# Nanobody recognition of a bacterial mRNA interferase

The target is an mRNA interferase from Bacillota, or possibly one domain of it.

Target sequence: MRRGEVYFVDFGKDKTTHKQCGIRPAVIVSNNRGNGHGPTVTVVPLTGNIHKRPEMPTHVQIPLSSCIGLKRPSMALAEQVDTVDKIKEKDKIGEIHDNLLMEQITVALQIQIGVFEEYN

Starting nanobody: EVQLVESGGGLVQPGGSLRLSCAASGFPFVLYYMSWVRQAPGKGLEWVAVISQLGRTTDYVDSVKGRFTISRDNAKKSLYLQMNSLRAEDTAVYYCARIKGVLPRSVEGVDVRGQGTLVTVSS

The two are predicted to dock like this:
Amino acid sequence: MRRGEVYFVDFGKDKTTHKQCGIRPAVIVSNNRGNGHGPTVTVVPLTGNIHKRPEMPTHVQIPLSSCIGLKRPSMALAEQVDTVDKIKEKDKIGEIHDNLLMEQITVALQIQIGVFEEYN
Amino acid sequence: EVQLVESGGGLVQPGGSLRLSCAASGFPFVLYYMSWVRQAPGKGLEWVAVISQLGRTTDYVDSVKGRFTISRDNAKKSLYLQMNSLRAEDTAVYYCARIKGVLPRSVEGVDVRGQGTLVTVSS
Repeated sequence: MRRGEVYFVDFGKDKTTHKQCGIRPAVIVSNNRGNGHGPTVTVVPLTGNIHKRPEMPTHVQIPLSSCIGLKRPSMALAEQVDTVDKIKEKDKIGEIHDNLLMEQITVALQIQIGVFEEYN
Repeated sequence: EVQLVESGGGLVQPGGSLRLSCAASGFPFVLYYMSWVRQAPGKGLEWVAVISQLGRTTDYVDSVKGRFTISRDNAKKSLYLQMNSLRAEDTAVYYCARIKGVLPRSVEGVDVRGQGTLVTVSS
């Protein structure tokens, strides 16, 4: 599993939370040094609801052209970043090769965790 | 109010160099891809270069690769284009552009641009 790869991920079945649940596509965002050596990866879930608050700076549009295995345009939800066991990864969907898009996801994660004073 | 103000254009001989600057204001500069686009006399807009939010990734139209370098200074909210080995076909009005959405390597991704600065490459 490497950074930029997209998998179906089982986020569990607890529907009483505001988090993503069930089997969802997700992009691996953890660094590859850690990805090769541990039982977990860090992921950002994707949603097909690309029109729900698309202006949020933690939301990143993922066009079909950027990931061949996606069946529809998707939106990454960096505010829902999660650590998951590798065993919960299902089928690999594809990979995002575009470094511009991966950096946009990285910036969305930095916004979520308060790196930029403009958002604190 | 969102503003992009270009400077540094002028007349230069073929083989010469210019450095374009763009001062950005009125928006959170670090959150956007930034781009240079240009318009040659009698032609449409052409995408020239793009730089990612943190400056880690750049890309260029093939005709300028190896000659032009895009950079940014997020502390100064400034975008730059270093143009070396200039050719007559580089003659154009150059625009600083903010990119929104999923098309960072095209003019279709531009949501805001400045008034432009003229670069003339002539003997």

The site is mostly helical, running from target N99 and L100 through E103, Q104 and V107 to I111. Target E55, Q61, P63, D98, F116 and Y119 also contribute. Numbering is sequential along each chain and follows no antibody scheme.

All structures and binding effects here, however plausible, are predictions and have not been measured. Each candidate is made by editing the template, the best nanobody so far, and its edits are discarded unless it improves on that template.

## Candidate 1: L31I, L54F, R56E

The L31I, L54F and R56E edits seem to hurt predicted binding badly. In the template, binder L31 rests against target I111 and Y119, L54 against target E103 and V107, and R56 against E103. The candidate has no reliable pose. A glutamate near target E103 may be repelled, but the three effects cannot be separated.

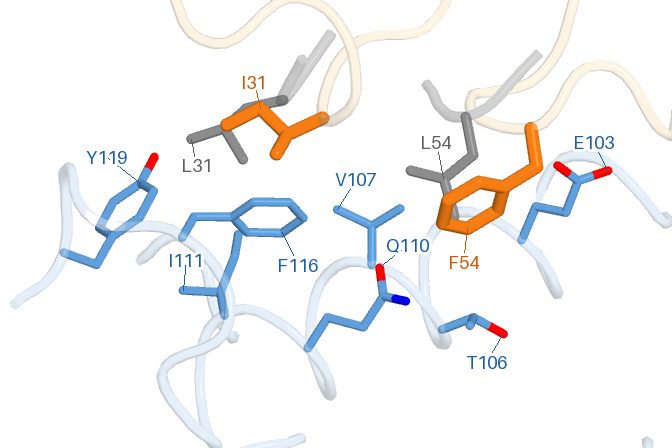
L54F and L31I, with old side chains gray, new ones orange, and target residues, including E103, V107, I111 and Y119, blue. In every panel, a dashed line is a polar contact in that particular model; the discussion ignores those that don't recur across predictions.

## Candidate 2: Q53R

The Q53R mutant is classed as strongly affinity-reducing in the prediction. Binder Q53 lies against target V107, and with arginine the complex cannot be placed confidently. A longer, charged side chain probably suits this nonpolar contact poorly.

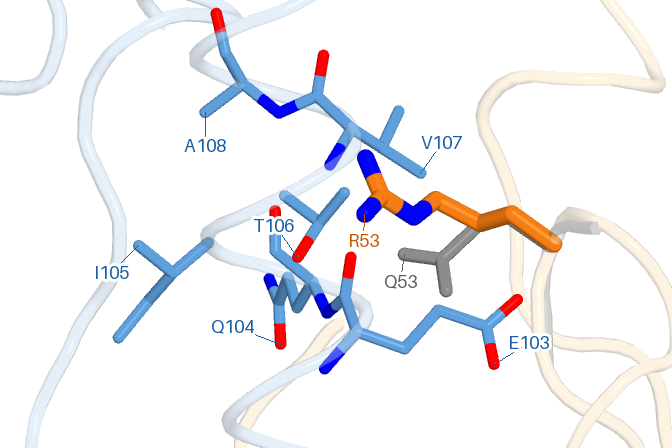
Q53R laid onto the template's pose, with target E103, Q104 and V107.

## Candidate 3: L31I, R56E, G101D

With L31I, R56E and G101D, the binder is expected to grip the target worse. Besides altering the contacts with target I111, Y119 and E103, the edits put a carboxylate where binder G101 only grazes target Q104. The resulting pose is too uncertain to show which edit matters.

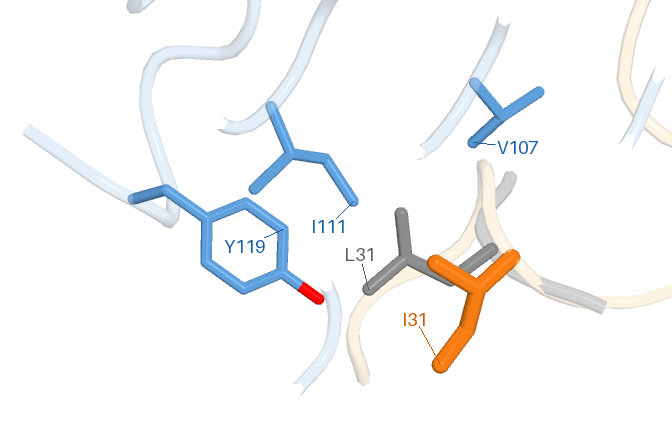
L31I beside target V107, I111 and Y119.

## Candidate 4: V30W, T57I, R105L

V30W, T57I and R105L give a binder predicted to be far poorer than the template. Originally, binder V30 touches target F116, T57 touches target N99 and L100, and R105 forms a salt bridge with target D98. No dependable pose emerges. Leucine cannot keep the salt bridge, which may be part of the cost.

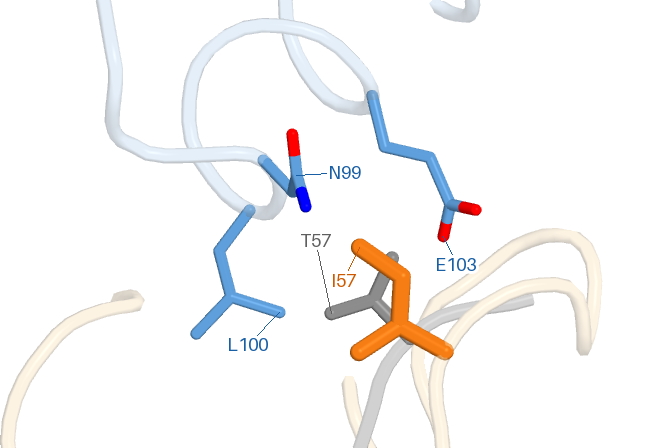
T57I beside target N99, L100 and E103.

## Candidate 5: V102N

The V102N edit seems to do little or nothing to predicted binding, and the template stays. Asparagine lies against target Q61 and P63 just as valine does, suggesting that this CDR3 position accepts a modest side chain, whether polar or nonpolar.

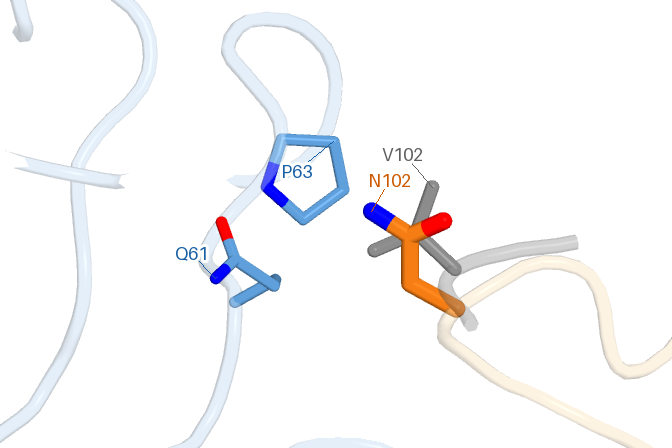
V102N beside target Q61 and P63.

## Candidate 6: V102I, R105H

The mutant carrying V102I and R105H is computed to be strongly affinity-reducing. Binder V102 meets target Q61 and P63, while R105 reaches target D98 and L100. The new contacts are unresolved, but histidine, shorter and mostly uncharged, is plausibly a poor partner for D98.

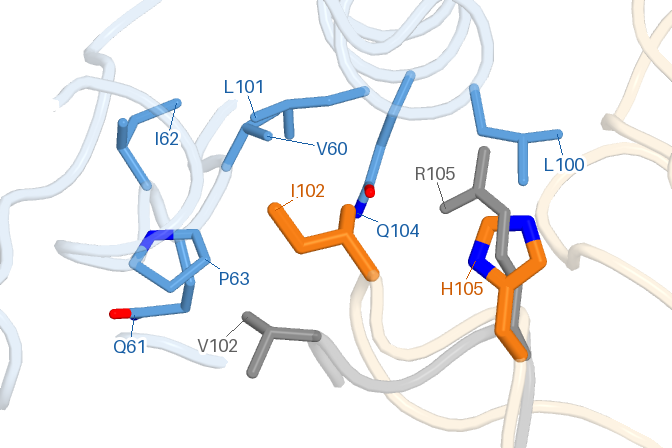
V102I and R105H laid onto the template's pose, with target Q61, P63 and L100.

## Candidate 7: S52Y, T57K, R105W

With S52Y, T57K and R105W, the modelled grip is far worse. The edits replace binder S52, which hydrogen-bonds to target E103, alter the contact with target N99 and L100, and remove the partner of target D98. Crowding and lost polar bonds may both contribute, though there is no trustworthy pose to check.

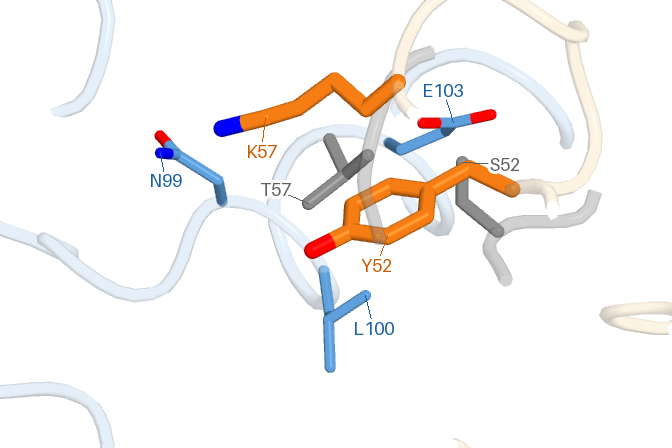
S52Y and T57K beside target N99, L100 and E103.

## Candidate 8: R56T, P104V

R56T and P104V are expected to make a much poorer binder than the template. Binder R56 contacts target E103, and P104 sits on target L100. Their replacements cannot be located reliably. Losing proline may loosen CDR3, but neither edit is tested alone.

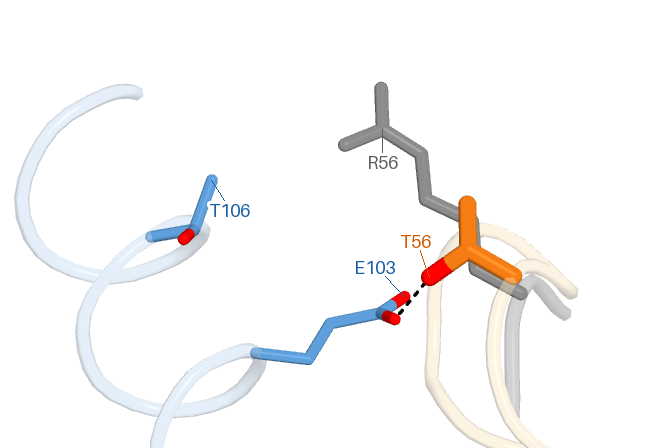
R56T beside target E103 and T106.

## Candidate 9: L31Q, I99L, R105K

The L31Q, I99L and R105K edits appear to hurt computed binding. Binder L31, next to target I111 and Y119, becomes polar, and the partner of target D98 keeps its charge but changes shape. Binder I99 has no consistent target contact to lose. With the new pose uncertain, the cause remains open.

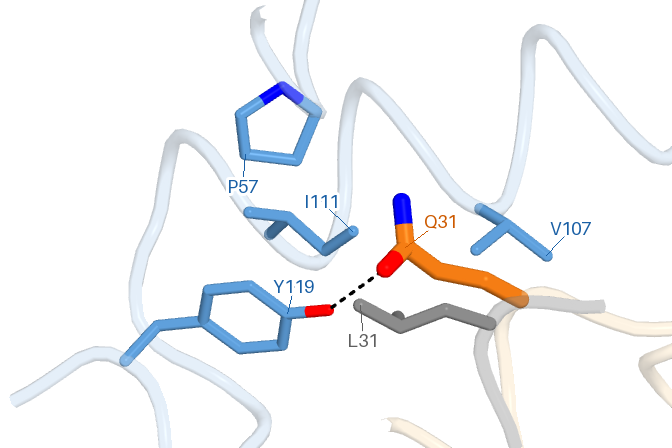
L31Q with target P57, V107, I111 and Y119.

## Candidate 10: G101A

The prediction classes the G101A mutant as affinity-reducing. Binder G101 only brushes target Q104, and the alanine variant has no settled pose, so contacts do not explain the loss. The loop may need glycine's small size or backbone freedom.

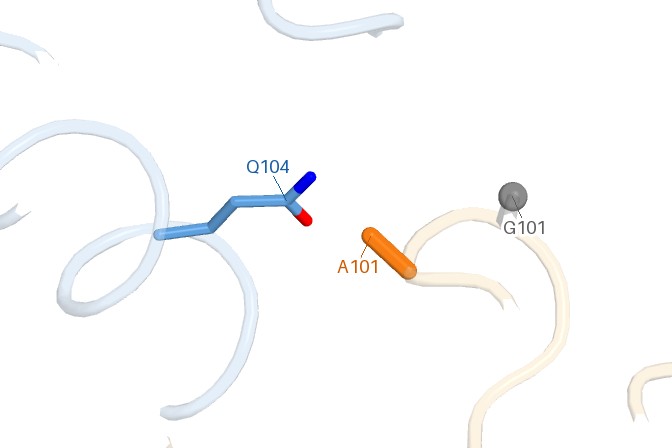
G101A laid onto the template's pose, with target Q104.

## Candidate 11: L54N

With L54N, the binder is predicted to grip far worse. Binder L54 packs against target E103 and V107, and its backbone hydrogen-bonds to E103. Asparagine yields no convincing pose, probably because its amide is a poor substitute for leucine's nonpolar surface.

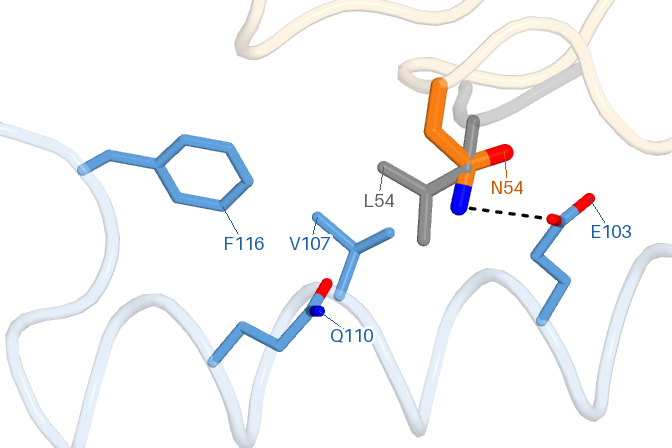
L54N with target E103, V107, Q110 and F116.

## Candidate 12: S52Y, L54N, R56H

S52Y, L54N and R56H produce a far poorer predicted binder than the template. All three original residues touch target E103, and the new arrangement is unclear. Since L54N is very costly alone, the result says little about the other two edits.

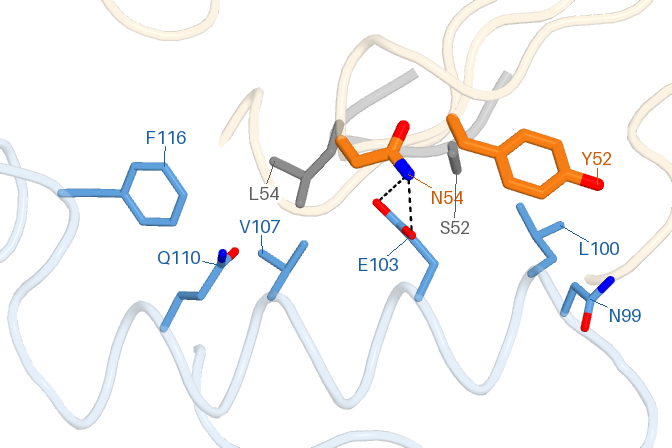
L54N and S52Y with target L100, E103 and V107.

## Candidate 13: L54I

The L54I edit seems to hurt modelled binding. Isoleucine is as hydrophobic as leucine, yet the contacts with target E103 and V107 give way to an uncertain pose. It branches closer to the backbone, so shape probably matters here too.

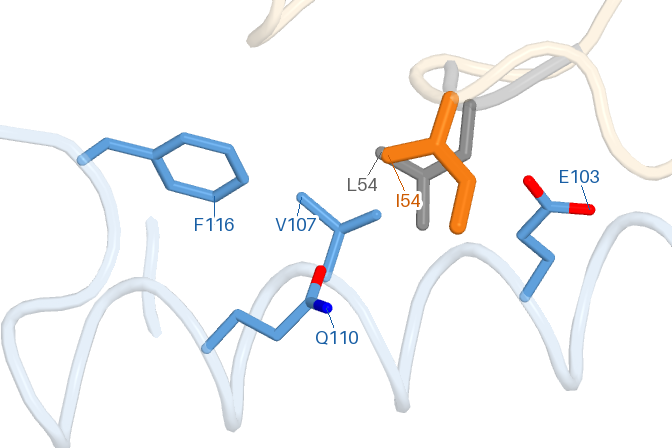
L54I with target E103, V107, Q110 and F116.

## Candidate 14: T57S

The T57S mutant is predicted to be affinity-enhancing and becomes the template. Serine keeps threonine's contacts with target N99 and L100, and the backbone of binder Q53 gains a hydrogen bond to target E103. Removing a methyl group may let CDR2 settle more favorably against the helix.

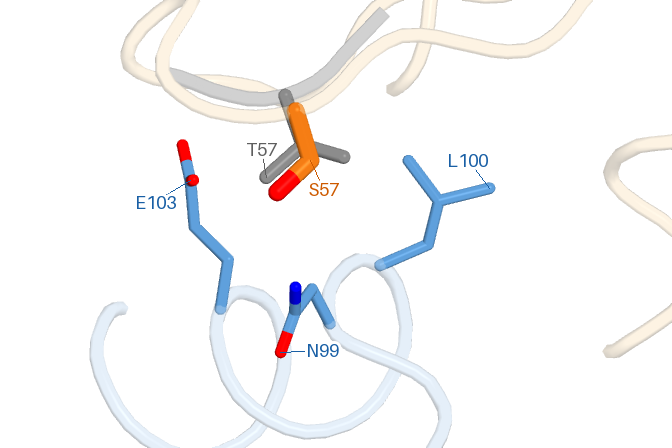
T57S beside target N99, L100 and E103.

## Candidate 15: S52G, S57H, V102N

With S52G, S57H and V102N, the binder is expected to grip better, and all three edits enter the template. Glycine gives up the hydrogen bond from binder S52 to target E103. Binder H57 keeps the contacts with target N99 and L100, touches E103 and bonds to it through its own backbone. Binder N102 still touches target P63 and now bonds to the backbone of target Q61.

Binder Q53 loses its bond to target E103, R56 its packing on E103, and R105 its packing on target L100. Since V102N alone is neutral on an earlier template, the CDR2 pair is a plausible but unproven source of the gain.

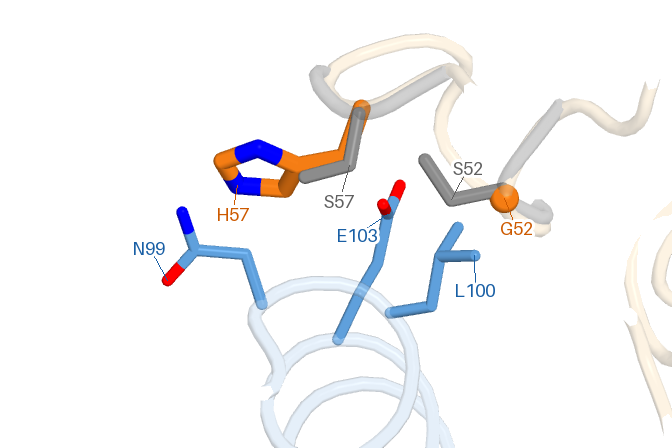
S57H and S52G beside target N99, L100 and E103.

## Candidate 16: Y33I, H57S

Y33I and H57S give a better predicted binder than the template, and both are carried forward. Binder I33 still touches target Q104 but lacks tyrosine's packing on target L100 and its hydrogen bonds to Q104 and the L100 backbone. Binder S57 keeps the backbone bond to target E103 and adds hydrogen bonds to E103 and the backbone of target N99.

Elsewhere, binder V50 meets target L100, and Q53 regains its backbone bond to E103. The two smaller side chains may seat the helix better, although their shares cannot be separated.

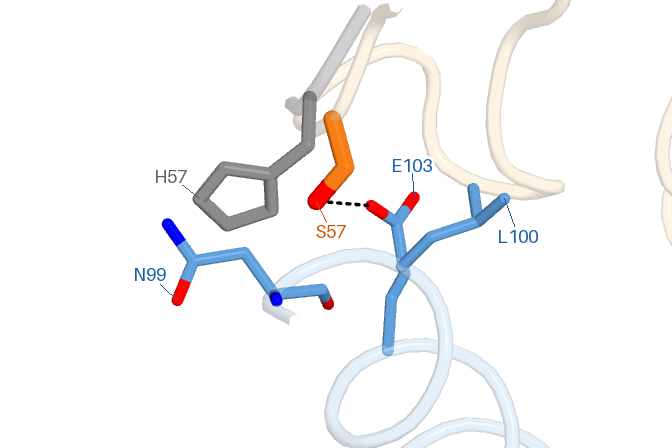
H57S beside target N99, L100 and E103.

## Candidate 17: I33Y, G52S, K100N

The I33Y, G52S and K100N edits seem to hurt predicted binding severely. Binder Y33 recovers hydrogen bonds to target L100 and Q104, S52 recovers its bond to target E103, and binder R56 and R105 regain their packing.

However, the salt bridge from binder K100 to target E55 disappears. Binder V50 and Q53 lose contact with target L100 and Q104, respectively, and S57 loses its bond to target N99. These losses apparently outweigh the restored bonds, though no single edit can be blamed.

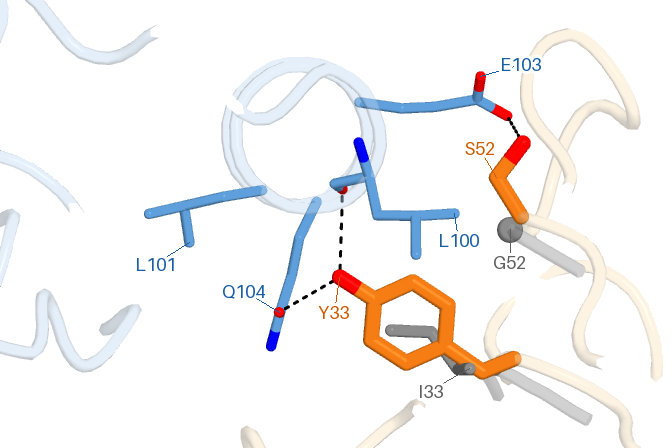
I33Y and G52S with target L100, L101, E103 and Q104.

## Candidate 18: G52E, S57K

The mutant with G52E and S57K is classed as strongly affinity-reducing by computation. Where glycine hardly touches the target, binder E52 presses on target L100 and E103, bringing two negative charges together. Binder K57 touches target N99 and E103 without serine's hydrogen bonds. Binder V50 and Q53 lose contacts, while V30, L54 and N102 gain some. Repulsion and lost hydrogen bonding around E103 probably dominate.

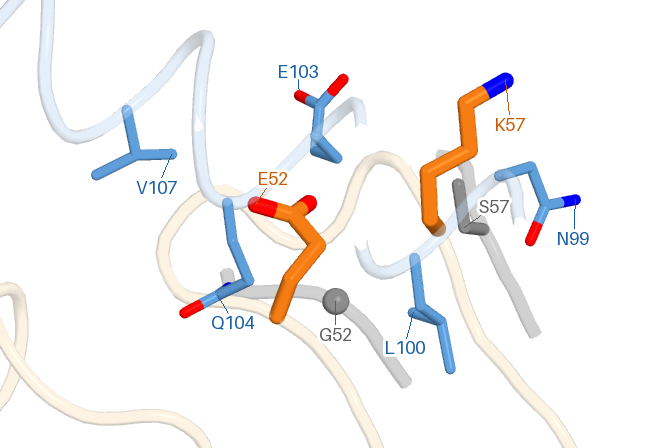
S57K and G52E with target N99, L100, E103 and Q104.

## What the target asks of a binder

Candidate 16 is the best design and is predicted to bind far better than the starting nanobody, with a confidently modelled interface. Its net edits are Y33I, S52G, T57S and V102N.

Final sequence: EVQLVESGGGLVQPGGSLRLSCAASGFPFVLYIMSWVRQAPGKGLEWVAVIGQLGRSTDYVDSVKGRFTISRDNAKKSLYLQMNSLRAEDTAVYYCARIKGNLPRSVEGVDVRGQGTLVTVSS

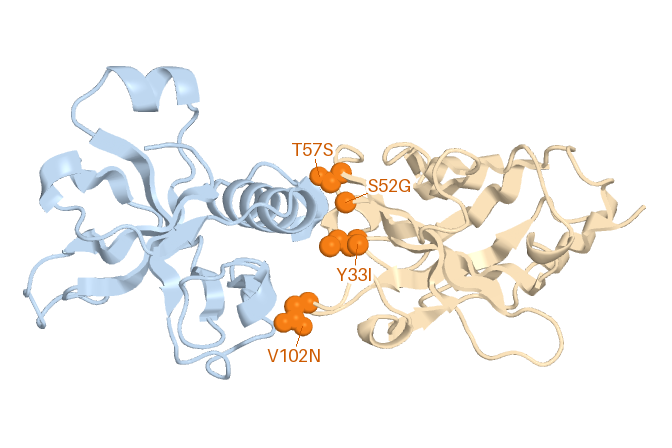
The final complex, with the target pale blue, the binder pale orange and side chains that differ from the start as orange spheres.

The predictions favor a CDR2 that holds target E103 with backbone hydrogen bonds from binder residues 53 through 57. Serine at 57 adds bonds to E103 and target N99 and outperforms threonine, although histidine also appears in an improved candidate. Single edits support glutamine at 53 and leucine at 54 against target V107, and glycine at binder 101. Glycine at 52 and isoleucine at 33 are supported only in combinations.

Around this center, the favored binder sets nonpolar V30 and L31 on the patch formed by target I111, F116 and Y119, and V50 and P104 on target L100. Positively charged binder K100 and R105 pair with target E55 and D98, while binder position 102 tolerates valine or asparagine.

The predictions disfavor arginine at binder 53, asparagine or isoleucine at 54, and alanine at 101. Less certainly, because the evidence comes from combined edits, they disfavor bulky or acidic residues at 52, lysine at 57, and replacement of binder L31, R56, K100 or R105.